The target is a thioredoxin domain-containing protein from Schistosoma, or possibly one domain of it, and the binder is a nanobody (VHH). The outcomes and structures described here come from computed assessments of the interface, with no experiment behind them.

Target sequence: MNIRVILCERCGPCKILGPRLENIMKSYMNSVLLAKVDVDQLDTVAEKYKIKVVPTVISIKNGKEIERFEGAKEEEFIRRKIEYVLAHNG

Starting nanobody: QVQLQESGGGLVQAGGSLRLSCAVSGSDFYLPQSGWYRQAPGKQREFVASISSGGSTKYRDSVKGRFTISRDNAKNTVYLQMNSLKPEDTAVYYCNAIVADSPYSAPAYLYWGQGTQVTVSS

The two are predicted to dock like this:
């Protein structure tokens, strides 16, 4: 399972989510790969995933988008989304 | 609600210069980051330059030293000064902006302009 995070590292609103995701990923190191994508590299990612909001978090399983959320969500919300995707059978 | 309008494109000979402008209009918004992308026929849109509200800049390697991004916060306008232009710089240039309702709000919204043509003849 891959999680791609599209964020603006130089923007205040996005600075909260990155570290929060990194801490959460410690609980899922064997199941989940985290990839952070800067908004300055949106040319390919933005077109593929229709990105309109930052931060956007996209959960991908077996090459397919399963779930996404927008904004700097709280830890419990993020953990519920990860568990949903891990349990998802494509 | 928020609109981006590019201007300043045109036809120029190799070695020449152009200055692109991107005016961001709307009410009561903040611009954490703005940038320029370009797309040549048959190619994918590619990053050119970006500038944050704090003035931090990034550039595509192939334009470093030739292009300069700047912003006028009072006018909510972003500029791209393009010097030493080459035929391979020929493209439609798009500005984009990350727009927020407050300095600390997340999410922030990504807007794109309609594009301005830059043509560099040899």
């Amino acid at each position: 399972m891959n999680i791609r995070v599209i964020l603006c590292e130089r923007c205040g609103p996005c600075k909260i989510l990155g570290p929060r995701l990194e801490n959460i990923m410690k609980s899922y190191m064997n199941s989940v790969l985290l990839a952070k994508v800067d908004v300055d590299q949106l040319d390919t990612v933005a077109e593929k995933y229709k990105i309109k909001v930052v931060p956007t978090v996209i959960s991908i399983k077996n090459g397919k988008e399963i779930e996404r959320f927008e904004g700097a969500k709280e830890e419990e919300f993020i953990r519920r989304k990860i568990e949903y995707v891990l349990a998802h059978n494509g | 609600q928020v609109q981006l309008q590019e201007s300043g494109g045109g036809l120029v000979q190799a070695g020449g210069s152009l200055r692109l402008s991107c005016a961001v209009s709307g009410s009561d918004f903040y611009l954490p980051q703005s940038g320029w992308y370009r797309q040549a026929p048959g190619k994918q849109r590619e990053f050119v330059a970006s500038i944050s509200s704090g003035g931090s800049t990034k550039y595509r390697d192939s334009v470093k030293g030739r292009f300069t991004i700047s912003r006028d916060n009072a006018k909510n306008t972003v500029y791209l000064q393009m010097n030493s232009l080459k035929p391979e710089d020929t493209a439609v240039y798009y500005c984009n902006a990350i727009v927020a309702d407050s300095p600390y709000s997340a999410p922030a919204y990504l807007y794109w302009g309609q594009g301005t043509q830059v043509t560099v003849s040899s």

Numbering runs sequentially along each chain and follows no antibody scheme. The site on the target centres on a loop running from Cys8 into the Cys11-Gly12-Pro13-Cys14 motif. Beside it lie the acidic Asp38 and Asp40, a loop carrying Lys52, Val53 and Val54, and another carrying Gly71 and Ala72.

At the start, the nanobody's CDR1 rests against the target's Cys8 and Cys11, CDR2 makes polar contacts with Arg10 and the aspartates, and CDR3 runs along Lys52 to Val54. Each variant is compared with the baseline, the best design up to that point.

## Variant 1: positions 104 and 106

Proline in place of Tyr104 and valine in place of Ala106, both in CDR3, are predicted to weaken binding. In the baseline, Ala106 sits against the target's Pro13, which Tyr104 only grazes. The variant has no reliable docked position, so its contacts cannot explain the loss. Proline may restrict the loop, or branched valine may fit poorly. Neither edit is kept.

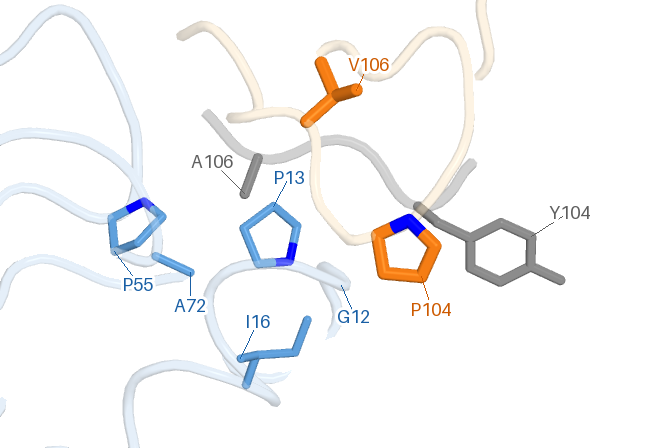
Proline at 104 and valine at 106 near the target's Gly12, Pro13 and Ile16, with old side chains gray, new ones orange and target residues blue. Dashes in these pictures mark polar contacts in a single prediction; some don't hold up in repeat predictions, and the text doesn't count them.

## Variant 2: positions 57 and 98

With phenylalanine in place of Thr57 in CDR2 and leucine in place of Ile98 in CDR3, computed binding is about the same. Leucine covers the target's Cys8, Val39 and Val54 just as isoleucine does, suggesting that either shape suits this nonpolar patch. Thr57 hardly reaches the target's Arg10, and phenylalanine finds no consistent partner. The baseline stands.

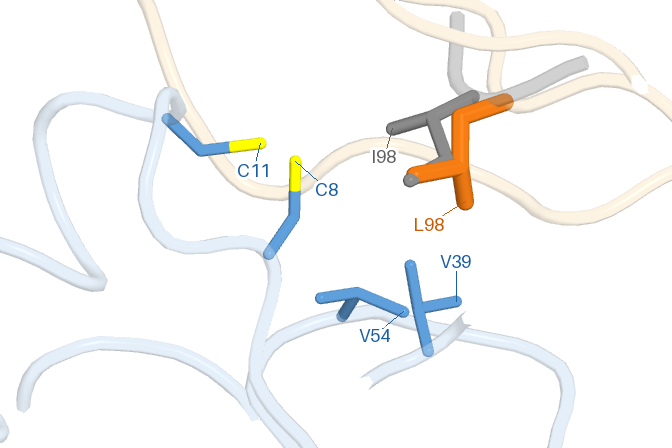
Leucine in place of Ile98 beside the target's Cys8, Cys11, Val39 and Val54.

## Variant 3: positions 50 and 110

Arginine in place of Ser50 in CDR2, together with phenylalanine in place of Leu110 in CDR3, is expected to hurt. Ser50 hydrogen-bonds to the target's Arg10 and Asp40. Leu110 lies against the target's Leu42 and Lys52 and pairs with the Lys52 backbone. The model cannot place the variant with confidence. Either larger side chain could crowd its neighbours, and both are dropped.

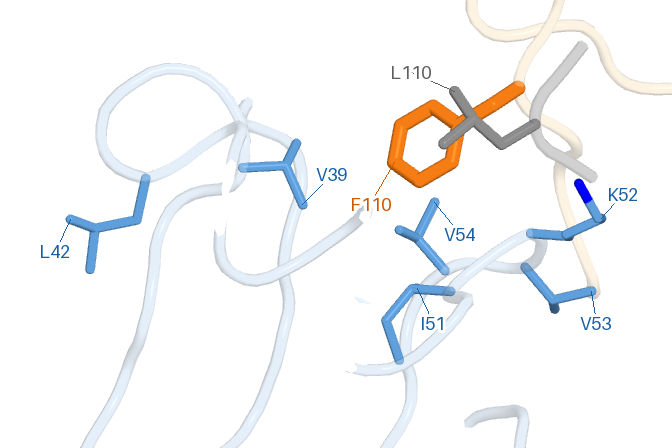
Phenylalanine in place of Leu110 among the target's Leu42, Ile51 and Lys52.

## Variant 4: positions 58 and 110

Computed binding goes down sharply with histidine in place of Lys58 in CDR2 and aspartate in place of Leu110. Lys58 forms salt bridges with the target's Asp38 and Asp40, which a shorter, mostly neutral histidine is unlikely to preserve. Aspartate would bring a charge to where leucine meets the target's Leu42. These are inferences, since no dependable pose emerges, and the baseline is unchanged.

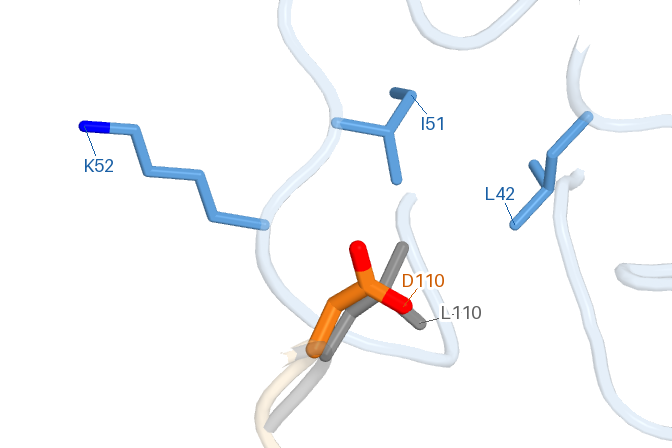
Aspartate in place of Leu110, laid onto the earlier design's pose, near the target's Leu42, Ile51 and Lys52.

## Variant 5: positions 109 and 110

Asparagine in place of Tyr109 and tyrosine in place of Leu110 make the nanobody much less likely to bind, by the model. These CDR3 neighbours normally cover the target's Val53, Leu42 and Lys52. The variant's placement is uncertain, but asparagine offers valine little nonpolar surface, and tyrosine may not fit where leucine does. Both are discarded.

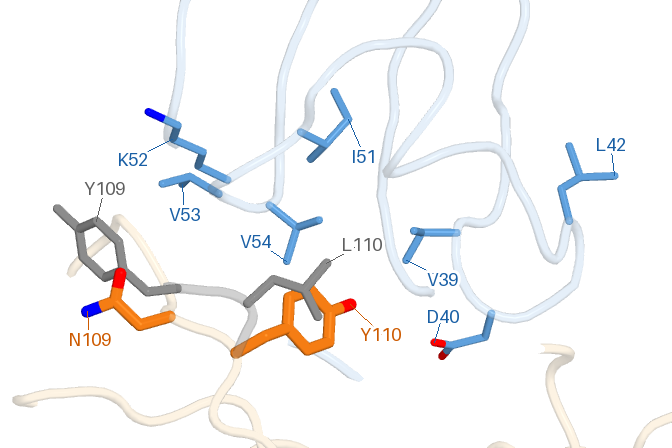
Asparagine at 109 and tyrosine at 110 near the target's Leu42, Lys52 and Val53.

## Variant 6: positions 50 and 58

The modelled interface deteriorates with threonine in place of Ser50 and tryptophan in place of Lys58. Both original residues bond to the target's Asp40, and the variant settles into no trustworthy pose. Threonine retains a hydroxyl, while tryptophan gives up the positive charge. Lost charge is a plausible cause, though the edits are not separated, and neither is carried forward.

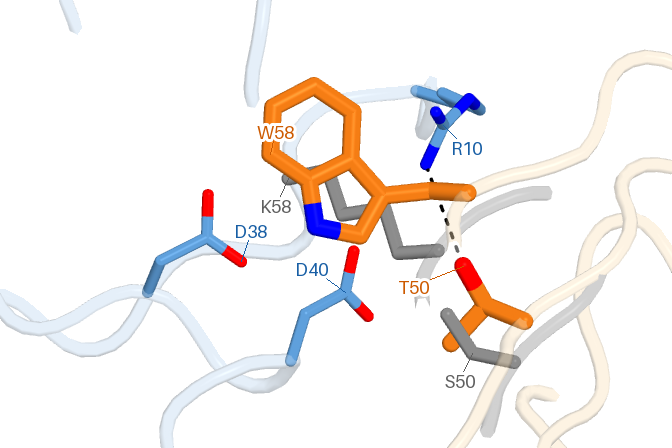
Threonine at 50 and tryptophan at 58 near the target's Arg10, Asp38 and Asp40.

## Variant 7: position 107

Alanine in place of Pro107 in CDR3 is predicted to strengthen binding. Proline rests on the target's Val53 and Gly71, whereas alanine only brushes them. Next door, however, the nanobody's Ala106 gains a backbone hydrogen bond with the target's Ala72. Removing the proline ring may free the loop to make this bond, which seems to outweigh the loss of Tyr37's bond to the target's Asp40 and Ile98's contact with the target's Val39. This variant becomes the baseline.

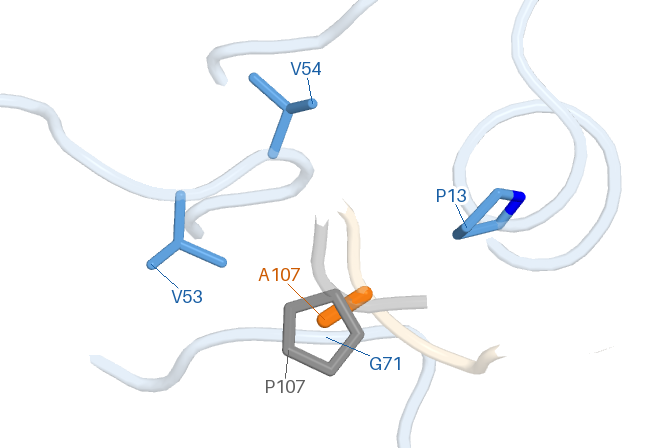
Alanine in place of Pro107 beside the target's Pro13, Val53, Val54 and Gly71.

## Variant 8: position 58

Tyrosine in place of Lys58 is predicted to weaken binding. In the new baseline, lysine lies against the target's Arg10, despite their like charges, and bridges to Asp38 and Asp40. Tyrosine keeps the Arg10 contact but loses the salt bridges. This single edit suggests that pairing with the aspartates is worth more than relieving the repulsion, so lysine stays.

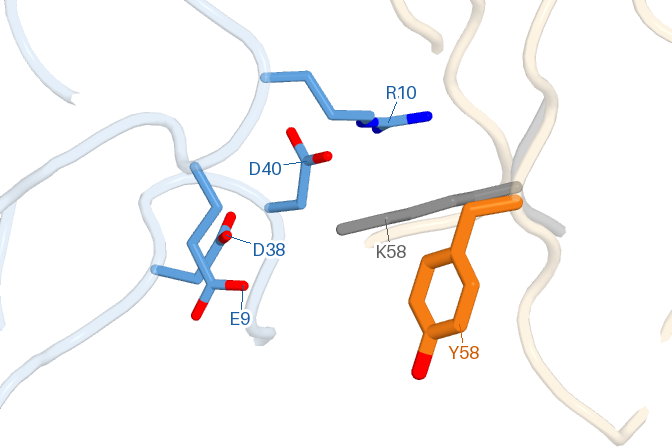
Tyrosine in place of Lys58 near the target's Glu9, Arg10, Asp38 and Asp40.

## Variant 9: positions 33 and 50

With lysine in place of Gln33 in CDR1 and alanine in place of Ser50, computed binding goes down. Lysine keeps the contact with the target's Cys8 and adds a salt bridge to Asp40. Yet the hydrogen bonds from Gln33 and Ser50 to the target's Arg10 disappear, and the nanobody's Ser56 and Lys58 lose touch with it too. The new bridge apparently cannot repay the loosened hold on Arg10, and the pair is dropped.

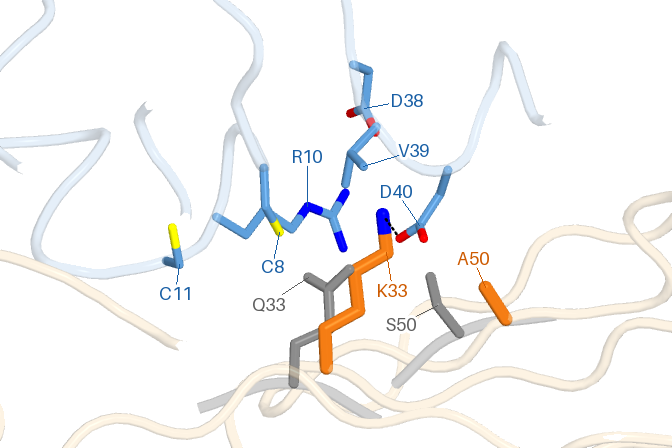
Lysine at 33 and alanine at 50 near the target's Cys8, Arg10 and Asp40.

## Variant 10: position 33

Aspartate in place of Gln33 is expected to hurt badly. Glutamine touches the target's Cys8 and hydrogen-bonds to Arg10, while the variant cannot be reliably positioned. An acid might seem a good partner for that arginine, but the target's Asp40 is also close, and repulsion from it is a likely explanation. Glutamine remains.

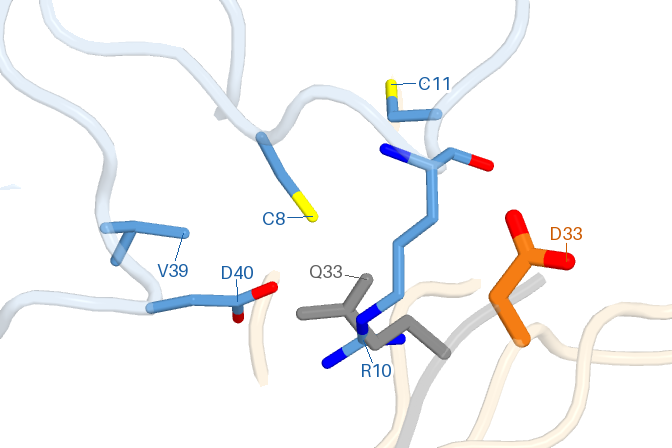
Aspartate in place of Gln33 near the target's Cys8, Arg10 and Asp40.

## Variant 11: position 33

Leucine in place of Gln33 leaves computed binding essentially level. It leans on the target's Asp40, giving up glutamine's contacts with Cys8 and Arg10, and the nanobody's Ile98 also leaves Cys8. Glutamine's hydrogen bond therefore looks dispensable, and aspartate's cost probably reflects its charge. The baseline is retained.

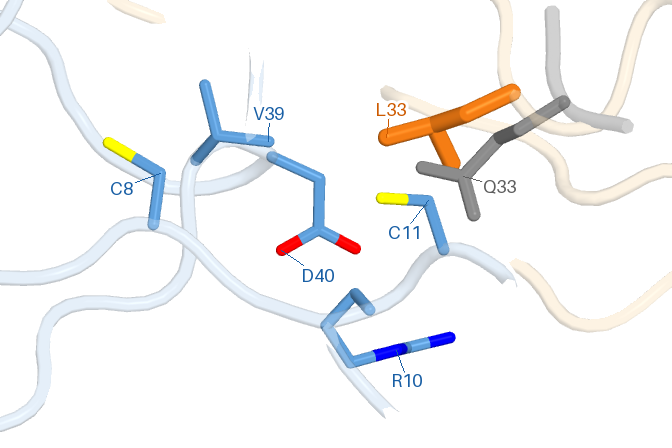
Leucine in place of Gln33 near the target's Cys8, Arg10 and Asp40.

## Variant 12: position 56

The modelled interface is about as good with alanine in place of Ser56 in CDR2. This residue bonds to the target's Arg10 through its backbone, which alanine does equally well. The serine hydroxyl seems to add little here, and the edit is not adopted.

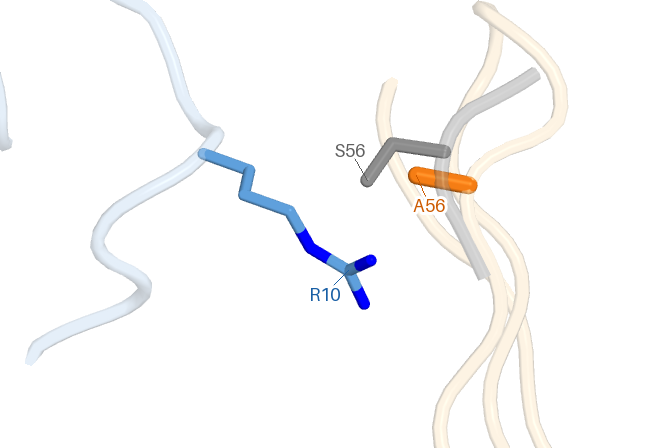
Alanine in place of Ser56 beside the target's Arg10.

## Variant 13: positions 33 and 106

Tyrosine in place of Gln33 and proline in place of Ala106 make little difference to predicted binding. Tyrosine spreads over the target's Cys8, Arg10 and Val39 and hydrogen-bonds to Asp40 instead of Arg10, while the nanobody's Ile98 regains the target's Val39. Proline preserves the backbone bond to the target's Ala72. The extra contacts bring no net gain, for reasons the structure leaves unclear, and the baseline holds.

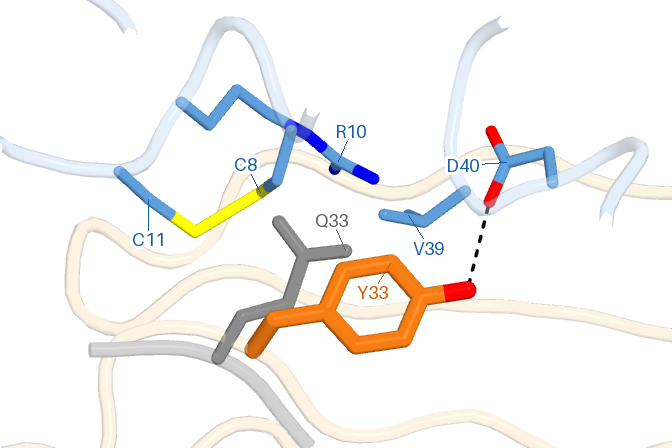
Tyrosine in place of Gln33 among the target's Cys8, Arg10, Val39 and Asp40.

## Variant 14: positions 52 and 57

With glycine in place of Ser52 and leucine in place of Thr57, both in CDR2, the nanobody is about as likely to bind, by the model. Glycine gives up most of serine's contact with the target's Arg10, but the nanobody's Gln33 now presses against that arginine, perhaps compensating. Leucine, like threonine, scarcely reaches it. Neither edit is kept.

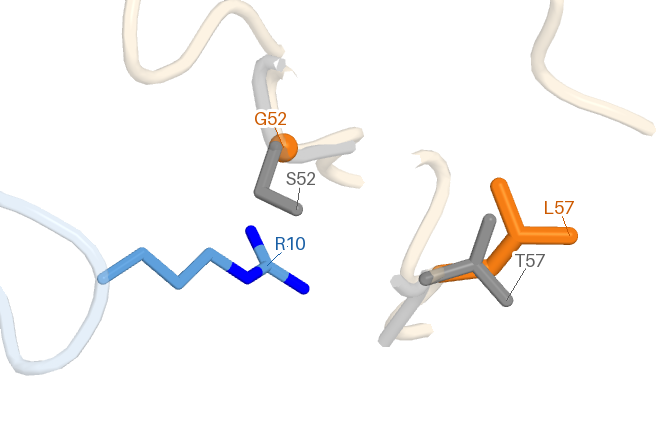
Glycine at 52 and leucine at 57 near the target's Arg10.

## Variant 15: positions 32 and 105

Computed binding goes up with phenylalanine in place of Pro32 in CDR1 and aspartate in place of Ser105 in CDR3. Proline meets only the target's Cys11, while phenylalanine extends over Gly12 and Pro13 as well. Glycine's exposed backbone and proline's ring offer a good surface for an aromatic side chain. Aspartate, like serine, just skims the target's Pro13. The contacts point to phenylalanine, although it is not tested alone, and both edits enter the baseline.

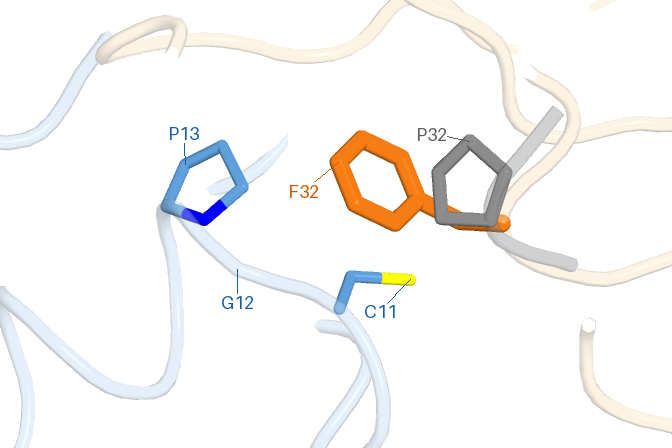
Phenylalanine in place of Pro32 beside the target's Cys11, Gly12 and Pro13.

## Variant 16: positions 105 and 108

The modelled interface deteriorates greatly with tyrosine in place of Asp105 and methionine in place of Ala108, both in CDR3. Methionine keeps alanine's backbone bond to the target's Val54 and reaches onto Cys11 and Pro13, while tyrosine stays at the fringe. The nanobody's Ile98 gains contact with the target's Val54, but Phe32 loses the target's Gly12 and Pro13, and framework Gln44 loses its bond to the target's Thr44. Methionine may be competing with Phe32 for the same surface. Both edits are rejected.

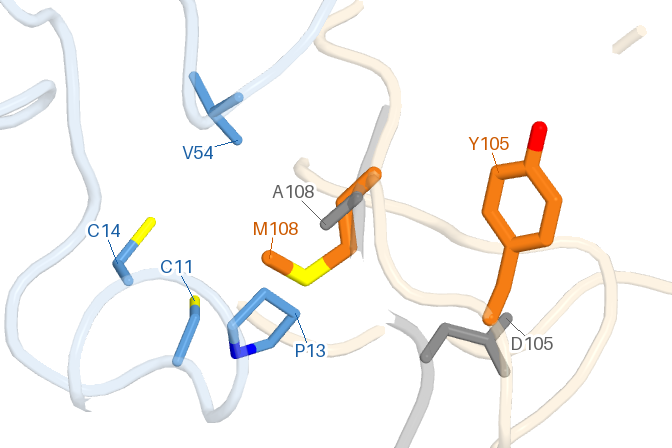
Tyrosine at 105 and methionine at 108, with the target's Cys11, Pro13, Cys14 and Val54.

## Variant 17: positions 58 and 105

Arginine in place of Lys58 and glutamate in place of Asp105 are expected to help. Lysine in this baseline bridges only to the target's Asp38. Arginine's broad charged group reaches Glu9, Asp38 and Asp40 together, though it still lies near the like-charged Arg10. Glutamate only lightly touches the target's Pro13 and Ile16. The wider salt-bridge network is the likelier cause, without being isolated, and both edits are kept.

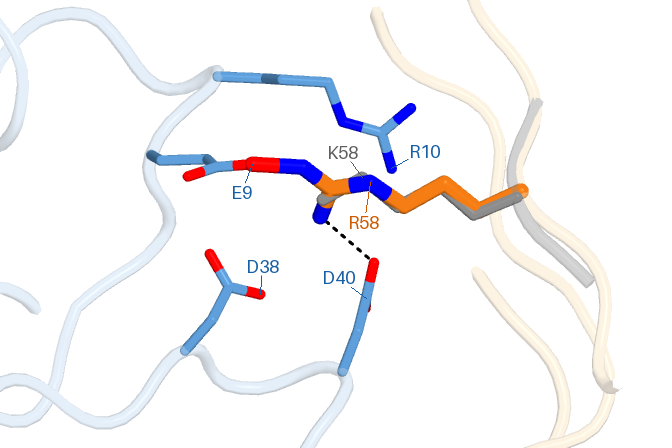
Arginine in place of Lys58 among the target's Glu9, Arg10, Asp38 and Asp40.

## What the predictions favor

Variant 17 is the best design overall, with a confidently modelled interface and predicted binding far above the start. It differs from the starting nanobody by Phe32, Arg58, Glu105 and Ala107.

Final nanobody: QVQLQESGGGLVQAGGSLRLSCAVSGSDFYLFQSGWYRQAPGKQREFVASISSGGSTRYRDSVKGRFTISRDNAKNTVYLQMNSLKPEDTAVYYCNAIVADSPYEAAAYLYWGQGTQVTVSS

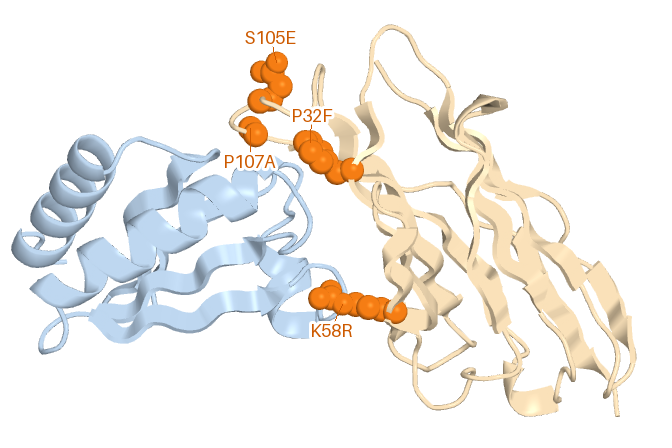
The whole final complex, with the target pale blue, the nanobody pale orange and the side chains that differ from the start as orange spheres.

On the polar side of the site, the predictions favor a long, positive side chain at binder position 58, facing the target's Glu9, Asp38 and Asp40. Small Ser50 bonds to the target's Arg10 and Asp40, and every variant replacing it fares worse, though always alongside another edit. Position 33 accepts neutral side chains of varied shape, while 52, 56 and 57 appear tolerant of the edits tried.

On the nonpolar side, they favor an aromatic ring at 32 over the target's Cys11, Gly12 and Pro13, and an aliphatic residue at 98 near the target's Cys8. In CDR3, the backbone at 106, 108 and 110 pairs with the target's Ala72, Val54 and Lys52 respectively, in a loop best served so far by alanine at 107 and 108. Both improving edits to 105 introduce acids, but their own contribution is unknown.

The clearest things to avoid are an acid at 33 and an uncharged ring at 58. On the evidence of paired edits, the predictions also discourage bulk at 108 and replacing Tyr109 or Leu110.